# Nanobody mutations against a Pseudomonadaceae HTH domain-containing protein

A phenylalanine projects from a helix at the heart of this binding site, with hydrophobic and polar side chains around it. It belongs to the target, a DNA binding HTH domain-containing protein from Pseudomonadaceae. All structures and binding outcomes here come from computation, not measurement.

Target sequence: MGLSSPNIEAAPAGQSLGEQMEAFEAQCLRAALRQHGGAINAVMEALQLPRRTLNEKMQRHGLVREEFVGRE

Starting nanobody (VHH) sequence: QVQLVESGGGLVQAGGSLRLSCAASGSTSGINFMGWYRQAPGKERELVAAISLRIDLTYYADSVKGRFTISRDNAKNTVYLQMNSLKPEDTAVYYCAAVDLDHDKIYWGQGTQVTVSS

This is the structural model for those sequences.
């Protein structure tokens, strides 16, 4: 189950602690991707994550780089 | 290893304010975001607020929006929860959590009691 919302949203109350943290993780990734127009190197620097980790997190949350290209 | 120490809890009358602090120590360079959970007696633990330590992003549960503010001081590896307009329903143990995304690790504090009397 992934977060696909374009806005900052959190999992509903009552979900497991791990699921609630996964929801905020997805929101952080999505926000950084939007801020940098899908530029992966910029997102890596902003979040201080290695490329492999960023790629794995994006795949896990269904975040596709192309959806963010050309945005602010 | 990361240790989290919460402080600032206590007893307060309804309508009052408290400021919680959570200081992280140890190997903290990998922490990507921190947040606050709470658990009231007989209820499930819920995420109250979270803040990224890397980008300008915060989250608040609907029940606390407009009343609670999360903030950070990265130089001290500390996050704060300013709780205003407190209600008896806010009574709970508040837990700090920190997340290391690269290693998929979550660290928890021991909790601090917040009690709001009517």
């Amino acid at each position: 189950m992934g977060l696909s919302s374009p806005n900052i949203e959190a999992a509903p109350a009552g979900q497991s602690l791990g699921e609630q943290m996964e929801a905020f993780e997805a929101q952080c990734l999505r926000a950084a991707l939007r801020q940098h127009g899908g530029a992966i190197n910029a997102v890596m620097e902003a979040l201080q994550l290695p490329r492999r980790t960023l790629n794995e997190k994006m795949q896990r949350h269904g975040l596709v780089r192309e959806e963010f290209v050309g945005r602010e | 290893q990361v240790q989290l120490v919460e402080s600032g809890g206590g007893l307060v009358q309804a309508g009052g304010s408290l400021r919680l602090s959570c200081a992280a120590s140890g190997s903290t360079s990998g922490i990507n975001f921190m947040g606050w959970y709470r658990q009231a007696p007989g209820k499930e633990r819920e995420l109250v607020a979270a803040i990224s330590l890397r980008i300008d992003l915060t989250y608040y549960a609907d029940s606390v929006k407009g009343r609670f503010t999360i903030s950070r001081d990265n130089a001290k590896n500390t996050v704060y929860l300013q709780m205003n307009s407190l209600k008896p329903e806010d009574t709970a143990v508040y837990y700090c959590a920190a997340v290391d995304l690269d290693h998929d690790k979550i660290y928890w504090g021991q909790g601090t009691q917040v009690t709001v009397s009517s």

Numbering runs sequentially along each chain and follows no antibody scheme, making that phenylalanine target Phe24. The binder meets the site with its three variable loops, CDR1 to CDR3, and part of its framework. Each step makes one mutation in the baseline, the best design so far.

1. The mutation p.Ser52Arg puts a long, positive side chain in CDR2, where serine only grazes target Phe24 and Cys28. Predicted binding is weaker, so serine stays. The variant has no reliable modelled placement, but arginine may need more room than this spot offers.

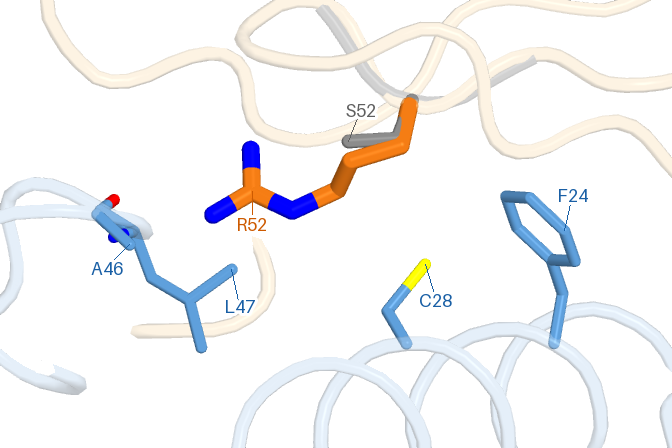
Binder p.Ser52Arg is overlaid on the earlier pose, with the old side chain gray, the new one orange, and target Phe24, Cys28, Ala46 and Leu47 blue. Dashes in these pictures mark polar contacts in a single prediction; only those that persist from model to model count as bonds in the text.

2. Binder Ile55, also in CDR2, rests against target Cys28 and Leu47, and p.Ile55Ser makes it small and polar. The variant is inferior by the score and is dropped. Its position on the target is uncertain, though serine probably cannot cover this hydrophobic patch as isoleucine does.

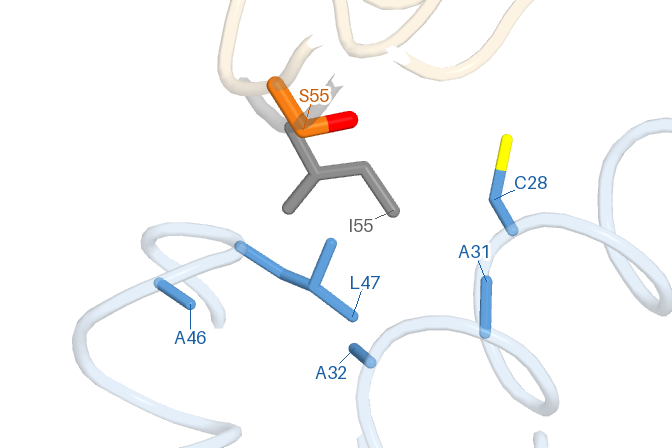
Binder p.Ile55Ser is laid onto the earlier pose near target Cys28, Ala31, Ala32, Ala46 and Leu47.

3. With p.Ser52Ile, a branched hydrocarbon replaces the binder serine that brushes target Phe24 and Cys28. This is predicted to diminish binding, and the baseline stands. No dependable pose emerges. Isoleucine suits nonpolar neighbours chemically, so its size is the likelier problem.

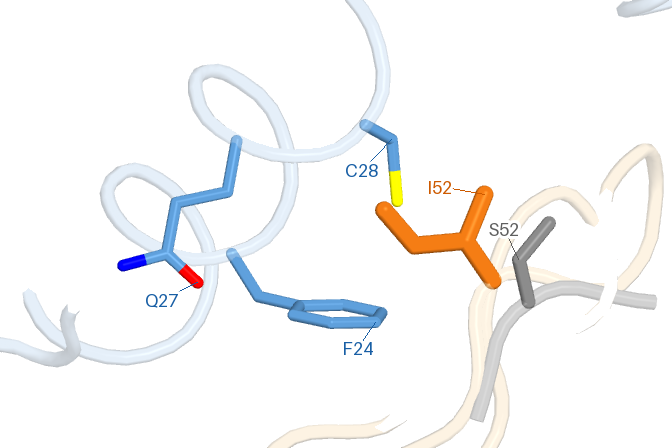
Target Phe24, Gln27 and Cys28 surround binder p.Ser52Ile, superimposed on the earlier pose.

4. Next, p.Arg54Glu reverses the charge of a CDR2 residue lying against target Leu47 and Gln48. Predicted binding is weaker, and arginine is retained. The new contacts cannot be assigned with confidence. Because arginine makes no salt bridge here, its long packing surface may matter as much as its charge.

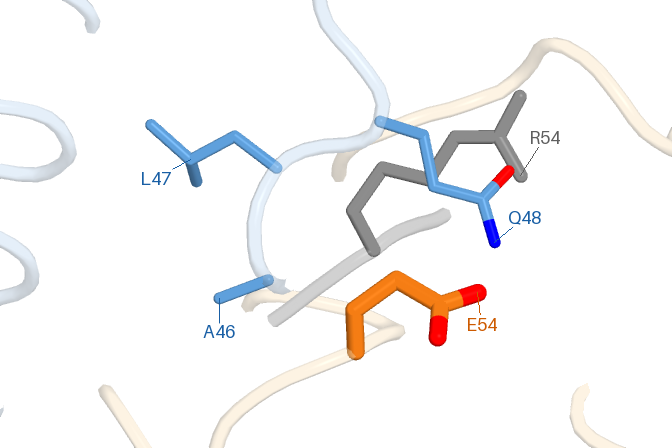
Binder p.Arg54Glu appears beside target Ala46, Leu47 and Gln48.

5. Binder Ile51 in CDR2 has only glancing contact with target Phe24, and p.Ile51Ala trims it to a methyl group. Predicted binding is essentially unchanged, so the baseline keeps isoleucine. Alanine skims Phe24 just as lightly, suggesting that this side chain contributes little to the interface.

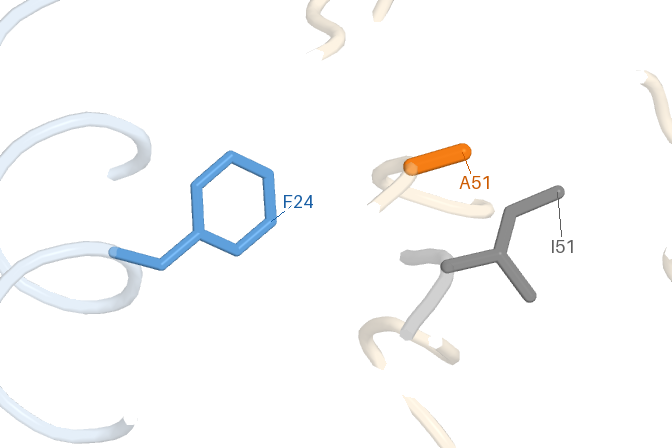
Binder p.Ile51Ala is shown with target Phe24.

6. The mutation p.Ser52Tyr brings an aromatic ring to the binder position that just reaches target Phe24 and Cys28. By the score it is inferior, and it is set aside. The complex is not modelled reliably. Tyrosine keeps a hydroxyl group, but its ring plausibly crowds the target helix.

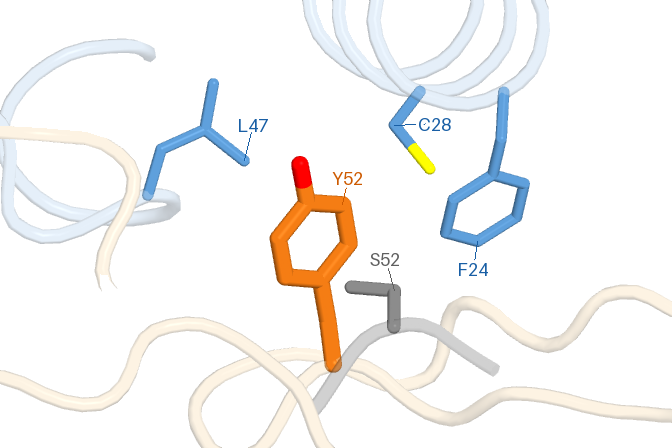
Target Phe24, Cys28 and Leu47 are drawn around binder p.Ser52Tyr.

7. In p.Ile51Glu, an acidic residue replaces the binder isoleucine at the margin of target Phe24. The result is about level by the score, and the baseline holds. Glutamate makes the same faint contact. The interface seems indifferent to this position, although that says little about the nanobody's folding stability.

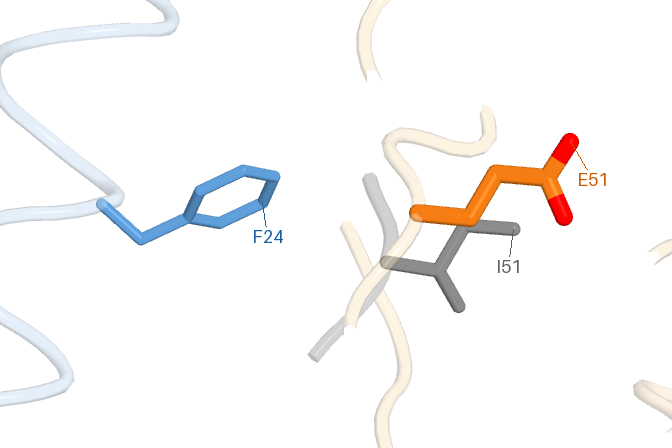
Binder p.Ile51Glu sits near target Phe24.

8. Binder Asp104 in CDR3 forms salt bridges with target Lys57 and Arg60 while lying near the like-charged target Glu25. Changing it by p.Asp104Phe is predicted to diminish binding, so aspartate remains. No trustworthy pose is available, but a bulky nonpolar ring may be a poor match for such charged surroundings.

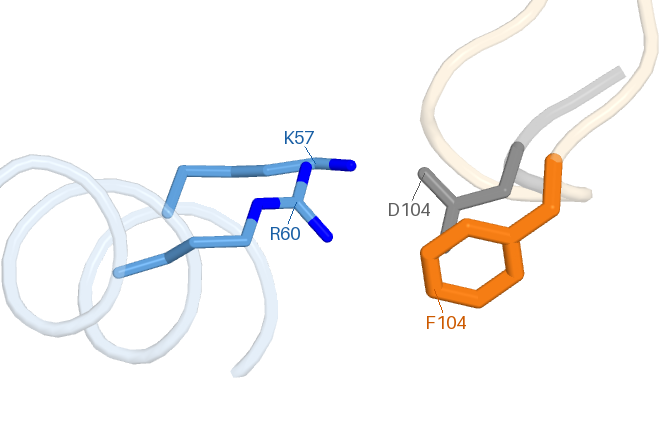
Binder p.Asp104Phe is overlaid on the earlier pose beside target Lys57 and Arg60.

9. The mutation p.Asp102Thr neutralizes a CDR3 residue that leans on target Pro50 and Thr53 and hydrogen-bonds to the latter. Predicted binding is stronger, and this variant becomes the baseline. Threonine keeps only the Pro50 contact, so the contacts do not explain the gain. One possibility is that a neutral side chain costs less to withdraw from water beside proline.

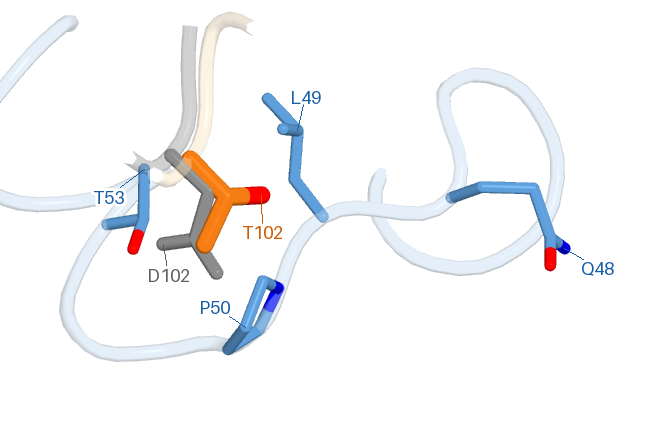
Binder p.Asp102Thr faces target Gln48, Leu49, Pro50 and Thr53.

10. Binder Ile106 in CDR3 sits against target Met21, and p.Ile106Phe enlarges it to an aromatic residue. The variant proves inferior by the score and is not kept. Phenylalanine still meets Met21, leaving no clear explanation in the contacts, though a flat ring may fit less well than a branched chain.

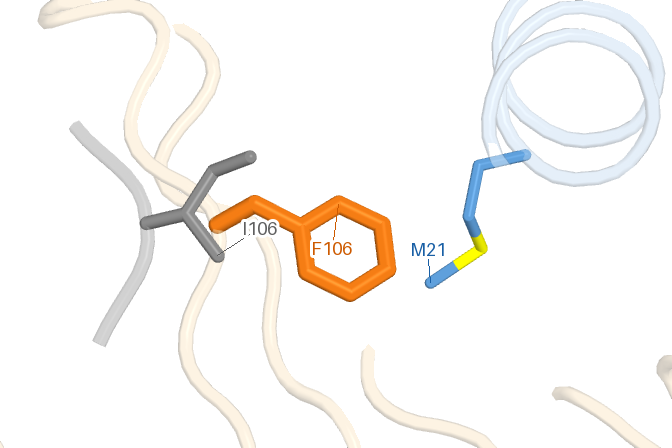
Target Met21 is shown next to binder p.Ile106Phe.

11. With p.Tyr59Arg, a flexible, positive side chain replaces the CDR2 ring resting on target Phe24. Predicted binding is much stronger, and the mutation joins the baseline. Arginine maintains the Phe24 packing and adds a hydrogen bond to target Gln27 as the binder shifts position. Its long stem and polar tip probably serve both neighbours at once, and the shift may also contribute.

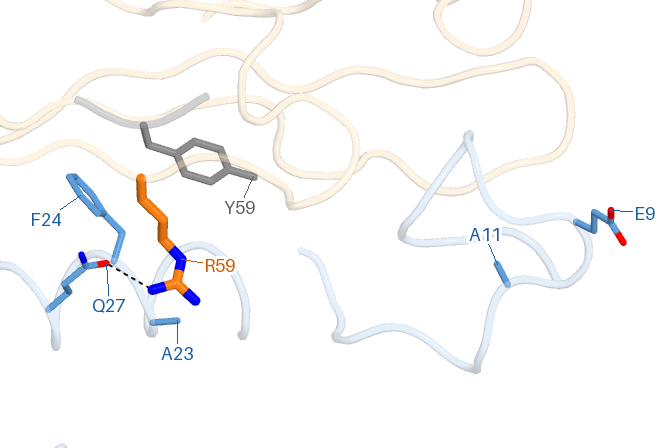
Binder p.Tyr59Arg appears with target Glu9, Ala11, Ala23, Phe24 and Gln27.

12. Binder Phe33 in CDR1 now contacts target Phe24 and Glu25, and p.Phe33Leu makes it smaller but still hydrophobic. Predicted binding stays about the same, so phenylalanine is kept. In a shifted pose, leucine reaches both residues plus target Met21. Binder Tyr37 gains a hydrogen bond to the backbone of target Leu17, and binder Asp104 pairs with target Arg60 but nears the like-charged Glu25. Binder Ile106 and Trp108 lose Met21, so gains and losses may cancel.

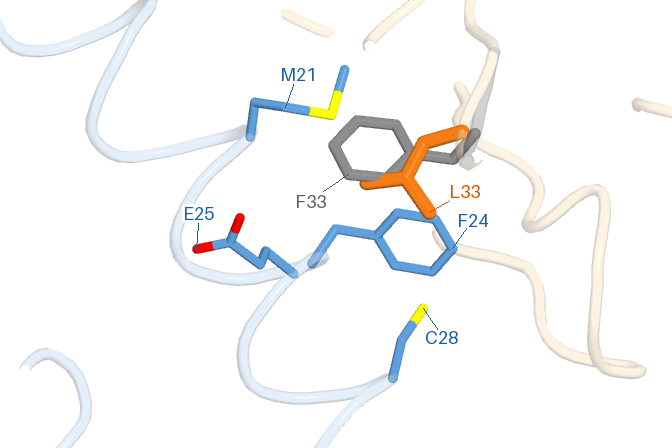
Binder p.Phe33Leu is shown with target Met21, Phe24, Glu25 and Cys28, the old binder laid onto the new pose.

13. The mutation p.Ser52Phe places a nonpolar ring where the binder's serine lightly meets target Phe24 and Cys28. It is predicted to diminish binding greatly and is discarded. The binder cannot be placed with confidence. As with tyrosine, crowding is a reasonable inference.

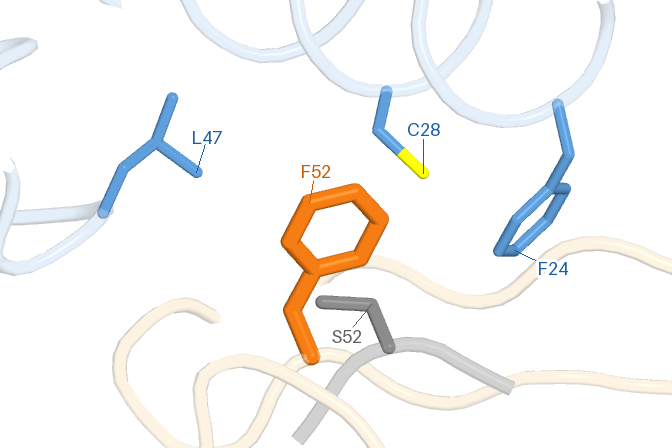
Binder p.Ser52Phe lies among target Phe24, Cys28 and Leu47.

14. Binder Leu57 in CDR2 nestles against target Phe24, Gln27 and Cys28, and p.Leu57Val shortens it by one carbon. This is predicted to boost binding and is carried forward. Valine keeps all those partners, while the backbone of neighbouring binder Thr58 gains a hydrogen bond to Gln27. The shorter side chain may let this stretch settle closer to the helix.

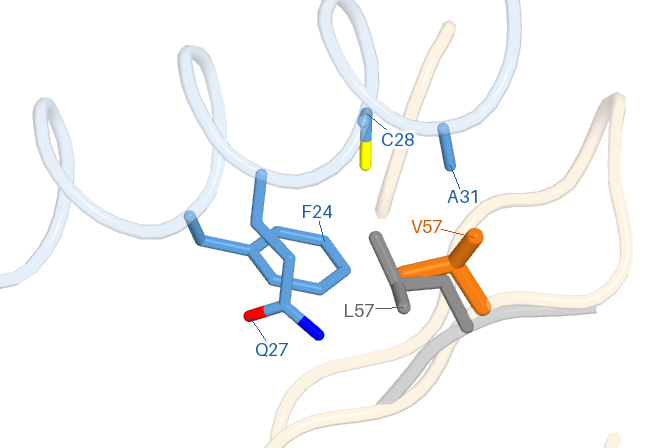
Target Phe24, Gln27, Cys28 and Ala31 flank binder p.Leu57Val.

15. The mutation p.Arg59Tyr restores the starting residue where the binder's arginine lies on target Phe24 and hydrogen-bonds to Gln27. The variant is far inferior by the score, so arginine stays. The pose moves, and tyrosine only brushes Gln27. Binder Arg45 loses target Leu17, binder Ile55 and Val57 lose target Cys28, and binder Asp104 approaches the like-charged target Glu25. Arginine thus appears to help seat the whole interface.

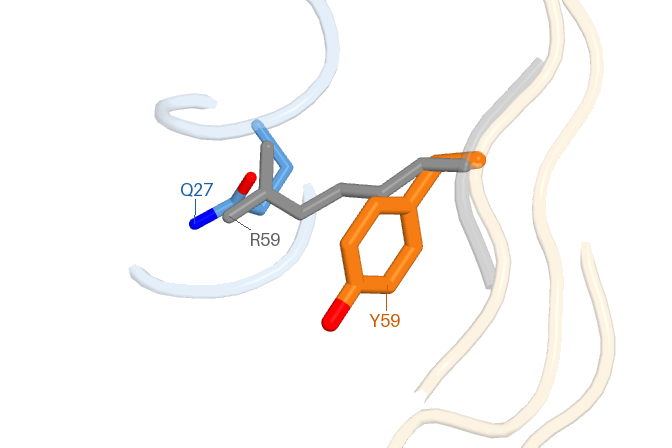
Binder p.Arg59Tyr is drawn beside target Gln27, with the old binder superimposed on the new pose.

16. In p.Ser52Val, a compact branched residue replaces the binder serine that skims target Phe24 and Cys28. Predicted binding is much weaker, and the baseline is unchanged. No reliable pose results. Even this modest enlargement is disfavored, which suggests a tight space, although serine might also support the loop's shape.

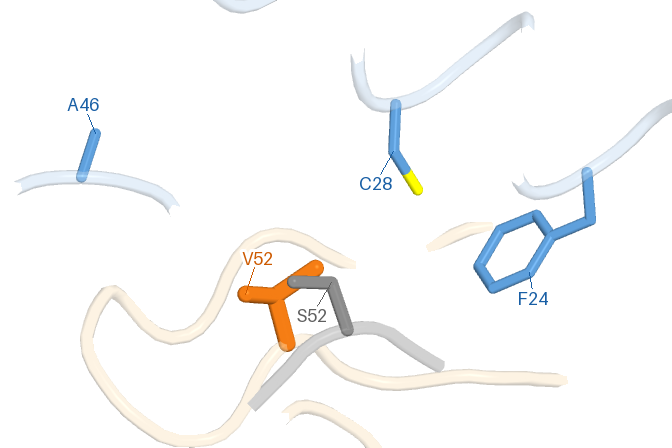
Binder p.Ser52Val is shown near target Phe24, Cys28 and Ala46.

17. Binder Asp104 now forms a salt bridge with target Lys57, and p.Asp104Gly removes its side chain altogether. The two designs are comparable by the score, and aspartate stays. Glycine makes no persistent target contact, so the bridge seems to add little net benefit, as is common for charge pairs exposed to water.

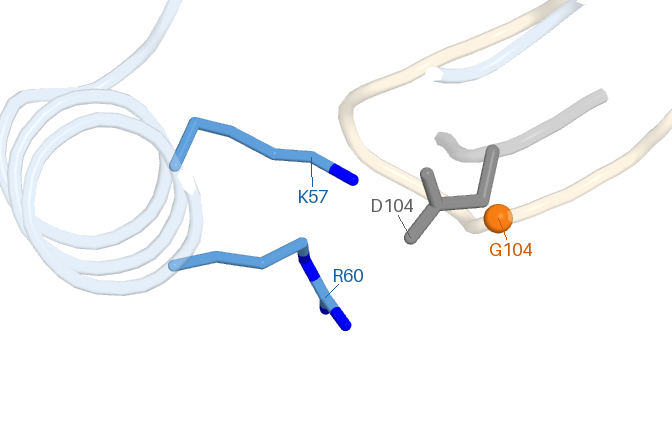
Target Lys57 and Arg60 accompany binder p.Asp104Gly.

18. The mutation p.Asp104Phe, now made in the current baseline, replaces the binder aspartate paired with target Lys57. Predicted binding is weaker, and the variant is dropped. Phenylalanine makes only marginal contact with target Glu56 and Lys57. Since glycine is tolerated, the likelier cause is the bulky ring among charged residues rather than the missing salt bridge.

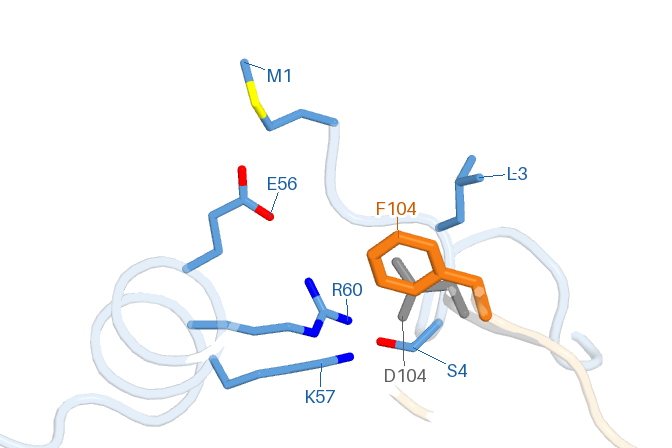
Binder p.Asp104Phe appears with target residues including Glu56, Lys57 and Arg60.

The best design is the baseline from step 14, which carries p.Leu57Val, p.Tyr59Arg and p.Asp102Thr. Its predicted binding is much stronger than that of the starting design, and its interface is modelled with confidence.

Final nanobody sequence: QVQLVESGGGLVQAGGSLRLSCAASGSTSGINFMGWYRQAPGKERELVAAISLRIDVTRYADSVKGRFTISRDNAKNTVYLQMNSLKPEDTAVYYCAAVDLTHDKIYWGQGTQVTVSS

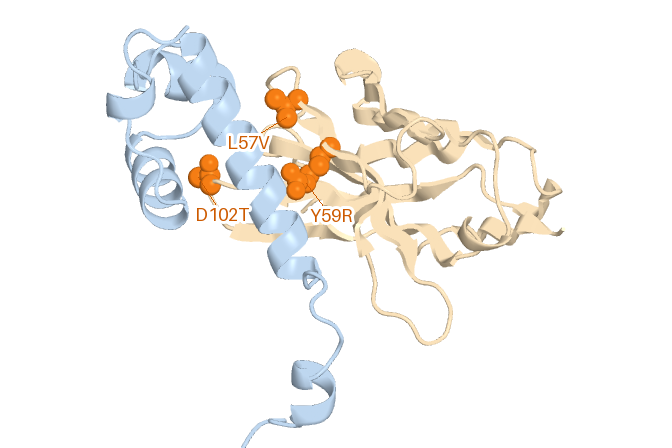
The whole final complex shows the target in pale blue, the binder in pale orange, and side chains that differ from the start as orange spheres.

The predictions favor a binder whose CDR2 fits closely around target Phe24, Gln27 and Cys28. At binder position 59 they strongly prefer arginine, which combines packing with a hydrogen bond, over tyrosine. They also favor compact valine at 57, hydrophobic isoleucine at 55, arginine over glutamate at 54, and small serine at 52. In CDR3, they prefer neutral threonine at 102 beside target Pro50 and branched isoleucine at 106 against target Met21. Binder framework residues Tyr37, Arg45, Leu47 and Trp108 cover target Leu17, Gln20 and Met21 in the model, though no step tests them.

Predicted binding tolerates leucine at binder position 33, alanine or glutamate at 51, and glycine at 104. The changes to avoid, by these predictions, are enlarging Ser52, making Ile55 small and polar, turning Arg54 acidic, and placing phenylalanine at 104 or 106.